Target, the plug gp18 domain-containing protein of the Cyanophage baseplate Pam3 type, from Domibacillus aminovorans (possibly one domain of the full protein): MIYIPIEKDYLPEEFEIQLAGEQFVLGINYNESFDFFTVDLYDAARNPIALGEKMILGQYLWQDQPDARLPAPALLPIDTSGKEGRITFGNLMVTTFLTIDSEVDVIDES
Starting binder, a 73-residue minibinder: SEEELEKAWKKLDKVIELLRELMKYAPEEDRERMRRIIREQIEAAKEDPEWVFKGLKNYYNRLRRKFRDRMRQ

Predicted starting complex, target first:
Amino acid sequence: MIYIPIEKDYLPEEFEIQLAGEQFVLGINYNESFDFFTVDLYDAARNPIALGEKMILGQYLWQDQPDARLPAPALLPIDTSGKEGRITFGNLMVTTFLTIDSEVDVIDES
Amino acid sequence: SEEELEKAWKKLDKVIELLRELMKYAPEEDRERMRRIIREQIEAAKEDPEWVFKGLKNYYNRLRRKFRDRMRQ
Repeated sequence: MIYIPIEKDYLPEEFEIQLAGEQFVLGINYNESFDFFTVDLYDAARNPIALGEKMILGQYLWQDQPDARLPAPALLPIDTSGKEGRITFGNLMVTTFLTIDSEVDVIDES
Repeated sequence: SEEELEKAWKKLDKVIELLRELMKYAPEEDRERMRRIIREQIEAAKEDPEWVFKGLKNYYNRLRRKFRDRMRQ
């Protein structure tokens, strides 16, 4: 399992990451009032691409956004315990993780 | 060039075909959303089919994973 390490005690956090050879900046935020996390996505020049995407178990980030600026690898929050109902402050990086799935069927030109 | 444009449209047509096939496995509410998105992207492709192809390719791959269990039934 490949996942994004998140320092939940030091949020909000921004960091550079390469996804399928392309550089991005991710911002991770935590909403204390309602106990959920969001992801901000920027390009390498720190121009915003997609902000405030909520981390929901079993739902790919940017699932319904056909935007060429989005990273090719799929980012998916998962529950490794089989028993979590949602992502909480207590379970993130314990039983729930933001994973990177680079197994993508590439539709190449011939 | 004309050749590059034709290749972009061929790739785009292919990914749209794959998306339409995938819709057969999608719940009804997802089908309506997918139809709307495809329609909007076909219109956008008139300006830049290569750009639209890149976005739809990633969209298709996310949805394929989302509906994987329904496809296996």

The site on the target is built mostly from loops. One long stretch runs from Tyr60 to Ala72, and beside it lie Ala74, Asp101 and a tail from Glu103 to Ser110. Two characters mix here. Asp64, Asp101, Glu103 and Asp105 carry negative charge, while Pro66, Ala68, Val104 and Ile107 offer small greasy surfaces. The binder has three helices. In the starting model, Val15 and Leu18 of helix 1 rest on the target's Ile107, Arg33 and Ile37 of helix 2 reach Asp64 and Pro66, and helix 3 supplies most of the remaining contacts. Structures and rankings alike are computed here; none is measured.

Each design below carries one substitution and is compared with the incumbent, the best design so far. At the outset, that is the starting binder.

The first design changes Lys7 to Arg. Lys7 sits on helix 1 and has no lasting contact with the target. The substitution ranks level with the incumbent, which stays in place. Arg7 finds no lasting contact either, and since both side chains are positively charged, little about the surface changes.

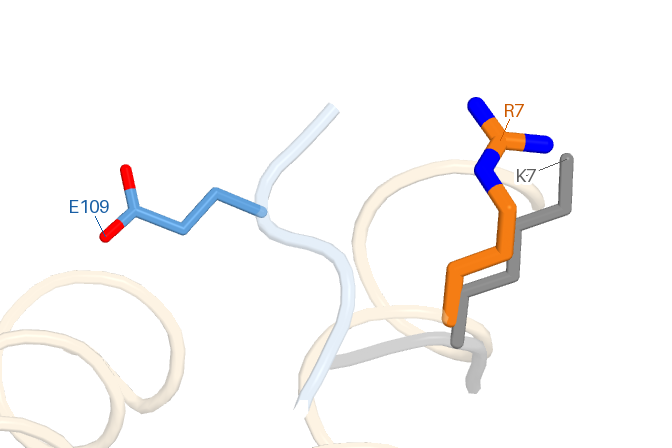
Lys7 to Arg, with the old side chain in gray, the new one in orange and the target's Glu109 in blue. The close-ups each come from a single predicted structure, whose polar contacts are dashed; the text follows the consensus of the predictions, so the two can differ.

Next comes Tyr59 to Ile, on helix 3. The binder's Tyr59 lies against the target's Gln63, Asp64 and Pro66. This design is expected to be a much weaker binder, and the incumbent is kept. The model finds no placement of the complex it can trust, so the contacts of Ile59 cannot be read. A likely reason is the loss of the aromatic ring, whose broad face isoleucine cannot replace.

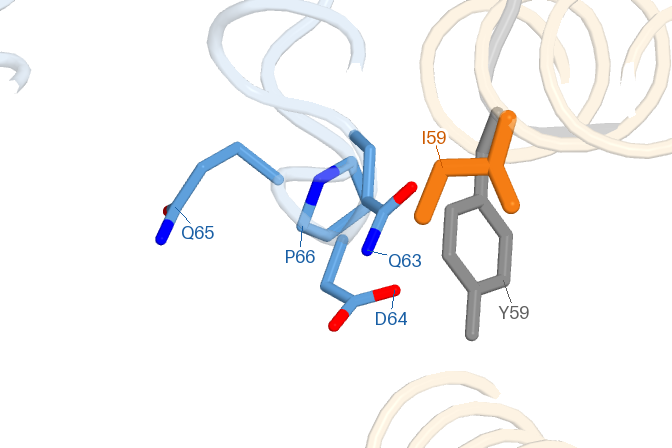
Tyr59 to Ile, shown with the target's Gln63, Asp64, Gln65 and Pro66.

Leu63 to Gln is also on helix 3. The binder's Leu63 only grazes the target's Gln63 and Asp64. The substitution is predicted to boost binding, and this design becomes the incumbent. The binder's new Gln63 hydrogen-bonds to both the side chain and the backbone of the target's Gln63. Nearby, the binder's Tyr60 now touches and hydrogen-bonds to Asp105, and the backbone of Arg62 hydrogen-bonds to the target's Gln63. A polar side chain probably suits this polar spot better than a greasy one.

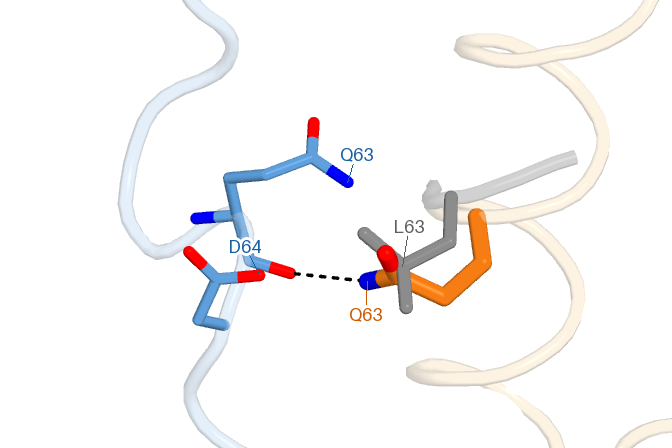
Leu63 to Gln, shown with the target's Gln63 and Asp64.

On the new incumbent, Gly55 becomes Val. Gly55, on helix 3, comes only lightly near the target's Pro66, Asp67 and Ala68. The design ranks lower and is set aside. Val55 does settle against Pro66, and Asn58 gains a hydrogen bond to the backbone of Leu70. But Gln41 leaves Pro66, Trp51 leaves Arg69 and Lys54 leaves Ala68, while the binder's Asp30 ends up near the target's Asp64, negative beside negative. The added bulk may be pushing neighboring contacts aside.

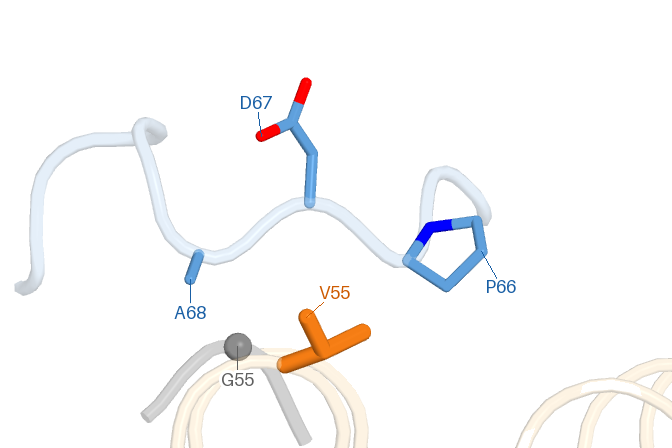
Gly55 to Val, shown with the target's Pro66, Asp67 and Ala68.

Lys7 to Arg returns, this time in the background that carries Gln63. Lys7 still has no lasting contact with the target. Once more the ranking is essentially unchanged, and the incumbent remains. Arg7 touches nothing steadily, which fits a position away from the interface.

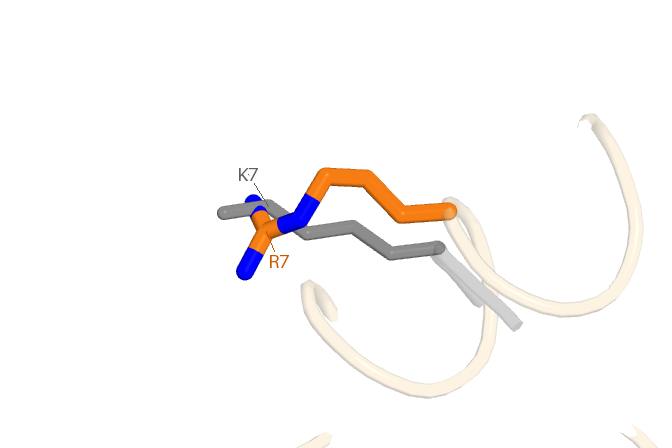
Lys7 to Arg in the newer background, with no target residue close enough to be drawn.

The following design takes the binder's Gln63 to Arg. Gln63 holds the two hydrogen bonds to the target's Gln63 described above. The substitution is expected to hurt badly, so Gln63 stays. Arg63 forms a salt bridge with Asp64, yet the hydrogen bonds to the target's Gln63 disappear, and the binder's Tyr60 lets go of Asp105. One new charge pair apparently does not repay those losses.

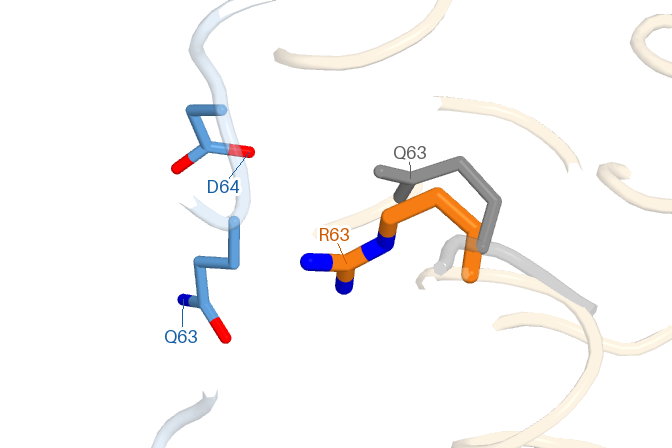
Gln63 to Arg, shown with the target's Gln63 and Asp64.

Tyr59 is changed again, now to Pro. In the incumbent, this tyrosine rests on the target's Asp64 and Pro66. The design ranks far lower and is not carried forward. As with isoleucine, the model gives no reliable placement, so there are no new contacts to interpret. Proline tends to disrupt helices, and position 59 lies within one, which may be the cause here.

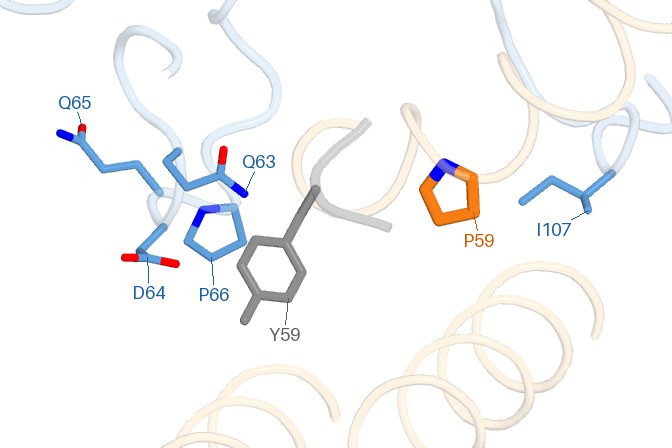
Tyr59 to Pro, laid onto the earlier design's pose, with the target's Gln63, Asp64, Gln65, Pro66 and Ile107.

Arg62 to Ser removes a long, charged side chain from helix 3. Arg62 lies against the target's Trp62 and Gln63 and hydrogen-bonds to the backbone of Trp62, Gln63 and Gln65. Despite those contacts, the design is predicted to bind about as well as the incumbent, which is retained. Ser62 keeps its touch on the target's Gln63 and a hydrogen bond to that residue's backbone. Elsewhere, Lys66 gains a salt bridge with Asp64, while Arg65 loses its own with Asp101. Gains and losses may roughly cancel.

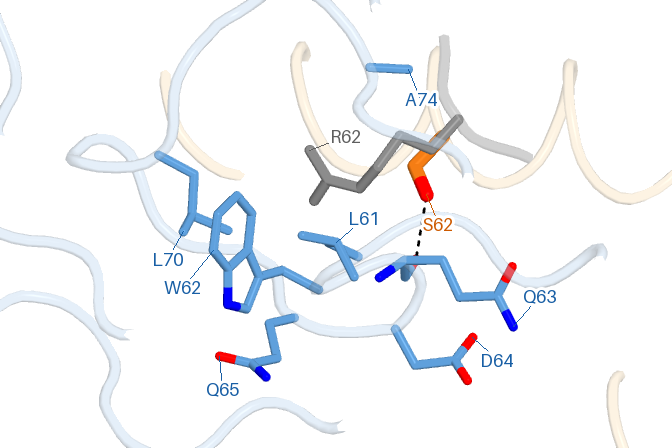
Arg62 to Ser, shown with the target's Leu61, Trp62, Gln63, Asp64, Gln65, Leu70 and Ala74.

Lys54 to Gln swaps a charged side chain on helix 3 for a shorter, neutral one. Lys54 lies along the target's Ala68. This substitution is predicted to diminish binding, and Lys54 is restored. Gln54 hardly reaches Ala68, and Arg62 gives up its contact with Trp62 and its hydrogen bond to the backbone of the target's Gln63. The shorter side chain probably covers less of the surface.

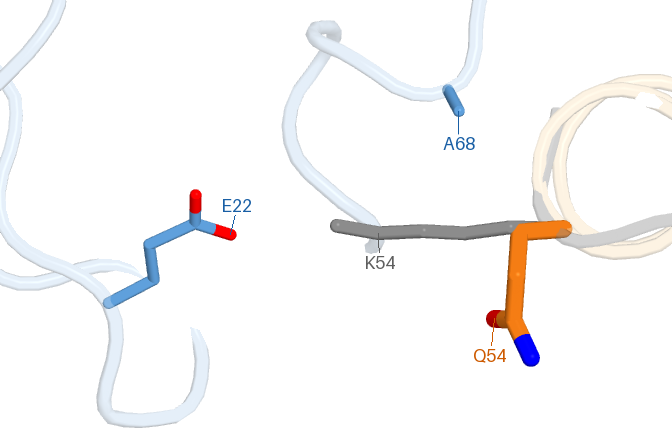
Lys54 to Gln, shown with the target's Glu22 and Ala68.

Trp51 to Lys sits near the start of helix 3. Trp51 spreads over the target's Ala68 and Arg69. The design is expected to be a weaker binder, and the incumbent holds. Lys51 makes only slight contact with Ala68 and none with Arg69. Arg62 also leaves Trp62, and Arg65 no longer rests on Asp101. The likeliest loss is the large aromatic surface, which a slender charged chain does not replace.

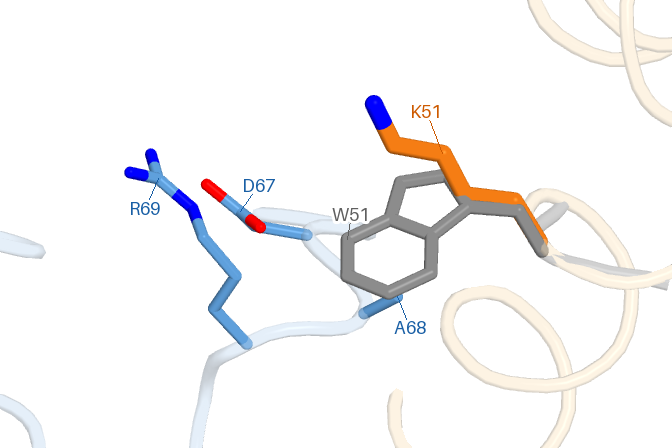
Trp51 to Lys, shown with the target's Asp67, Ala68 and Arg69.

Ile37 to Ala moves the test to helix 2. Ile37 sits against the target's Pro66. The smaller residue ranks lower, so Ile37 is kept. Ala37 scarcely meets Pro66, and on helix 1 Lys11 loses its contact with Glu109. Alanine is probably too small to fill the greasy contact with proline.

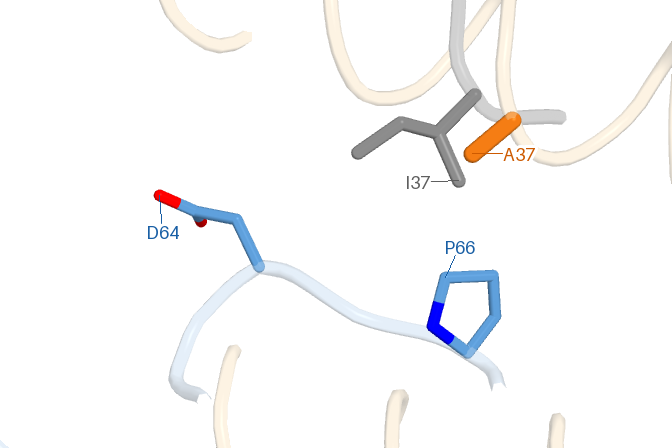
Ile37 to Ala, shown with the target's Asp64 and Pro66.

Arg33 to Ala is on the same helix. Arg33 touches the target's Asp64 and forms a salt bridge with it. Here the substitution is expected to hurt, and it is dropped. Ala33 has no lasting contact with the target. A new salt bridge between the binder's Arg68 and Asp101 does not make up the difference. Losing the positive partner of Asp64 is the plain explanation.

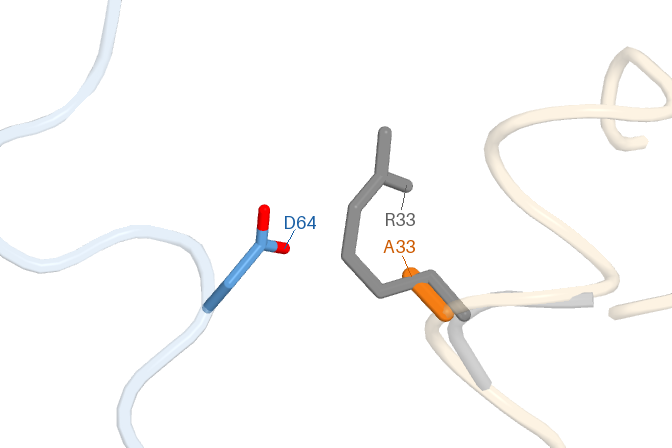
Arg33 to Ala, shown with the target's Asp64.

Lys66 to Gln returns to helix 3. Lys66 lies against the target's Gln63. The design is predicted to be a weaker binder and is not adopted. Gln66 actually gains a hydrogen bond to the target's Gln63, so the contacts alone do not explain the result. Losing a positive charge beside an acidic site is one possibility.

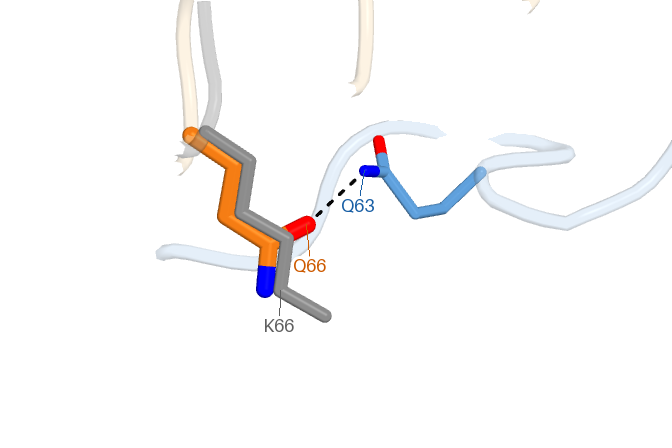
Lys66 to Gln, shown with the target's Gln63.

Arg64 to Gly strips a side chain from helix 3. Arg64 touches the target's Asp105 and forms a salt bridge with it. The design ranks lower, and Arg64 remains. Gly64 has no lasting contact, the binder's Tyr60 also loses Asp105, and Asn61 loses Val104. A new hydrogen bond from Asn58 to the backbone of Leu70 is not enough. The missing charge opposite Asp105 probably matters most.

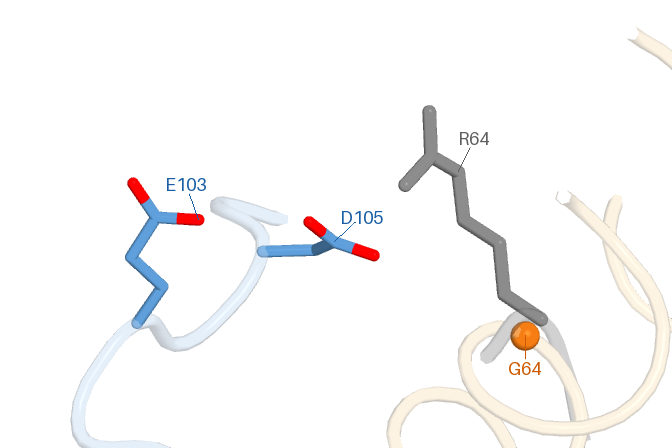
Arg64 to Gly, shown with the target's Glu103 and Asp105.

Arg65 to Lys keeps the positive charge but changes the group that carries it. Arg65 lies against the target's Tyr60, Ala74 and Asp101, forms a salt bridge with Asp101, and hydrogen-bonds to the backbone of Asp101 and Glu103. The substitution is predicted to boost binding, and this design takes over as the incumbent. Lys65 keeps the same three neighbors and the salt bridge, adds a second salt bridge with Glu103, and retains the hydrogen bond to that residue's backbone. Pairing with two acids instead of one may account for the gain.

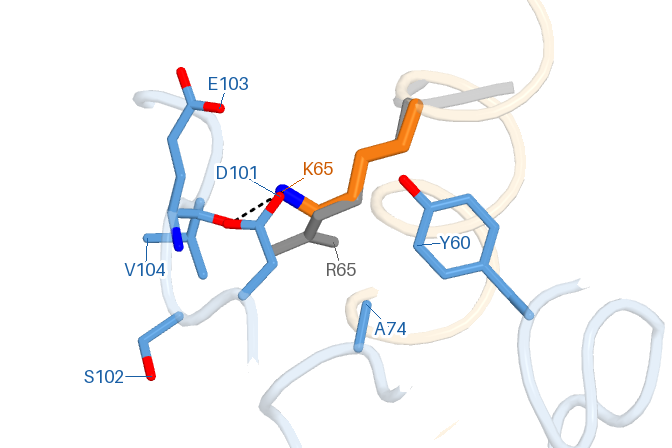
Arg65 to Lys, shown with the target's Tyr60, Ala74, Asp101, Ser102, Glu103 and Val104.

Asn61 to Lys, tried on that incumbent, adds a positive charge to helix 3. Asn61 rests on the target's Val104 and hydrogen-bonds to the backbone of Asp105. The design is expected to be a weaker binder, and Asn61 stays. Lys61 does touch Asp105, and Lys57 gains a salt bridge with it. In exchange, the binder's Tyr60 loses its contacts with Asp105, and the binder's Gln63 loses its hydrogen bond to the side chain of the target's Gln63. The extra charge seems to disturb contacts that were already working.

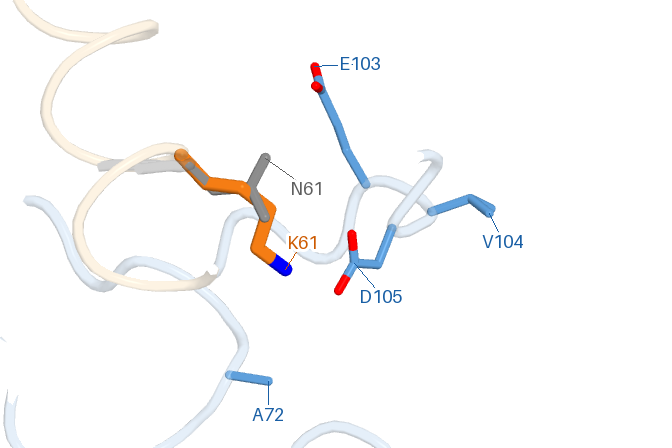
Asn61 to Lys, shown with the target's Ala72, Glu103, Val104 and Asp105.

The overall best is therefore the starting binder with two substitutions, Leu63 to Gln and Arg65 to Lys. It ranks far above the start, and the model is confident in its predicted interface.

Best design: SEEELEKAWKKLDKVIELLRELMKYAPEEDRERMRRIIREQIEAAKEDPEWVFKGLKNYYNRQRKKFRDRMRQ

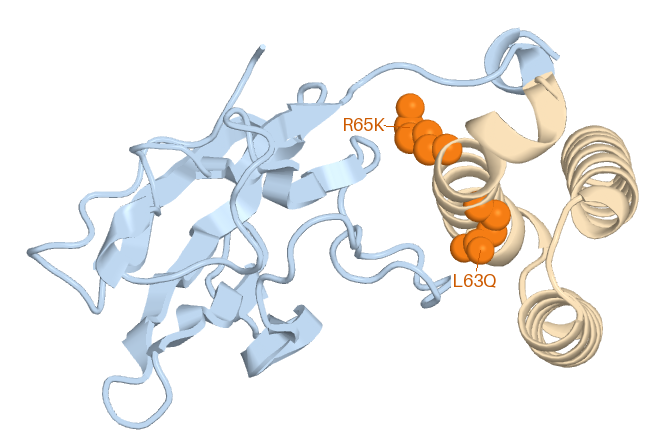
The whole final complex, with the target in pale blue, the binder in pale orange and the side chains that differ from the start as orange spheres.

What does this target want from a binder? The predictions favor a third helix that carries most of the interface, backed by helix 2. Position 59 needs its tyrosine: both replacements tried there are expected to be much weaker, though proline may also harm the helix. Position 63 favors glutamine, which is neutral and polar, over both leucine and arginine.

Positive charge pays where it meets an acid. Arg33 faces Asp64, Arg64 faces Asp105, and Lys65 serves Asp101 and Glu103 better than arginine does. Lys66 is also favored over glutamine, for less certain reasons. Yet more charge is not always better, since Arg63 and Lys61 both rank lower despite touching acids. Asn61 is best left as it is.

The greasy patches call for size and fit: tryptophan at 51, isoleucine at 37, and the long lysine at 54. Position 55 favors glycine over the bulkier valine. Position 62 tolerates serine, and position 7 scarcely matters between lysine and arginine. The contacts of Val15, Leu18 and Lys57 with Ile107 are never tested directly, so their importance remains open. Above all, the predictions favor avoiding any substitution that buys one new contact by unsettling several old ones.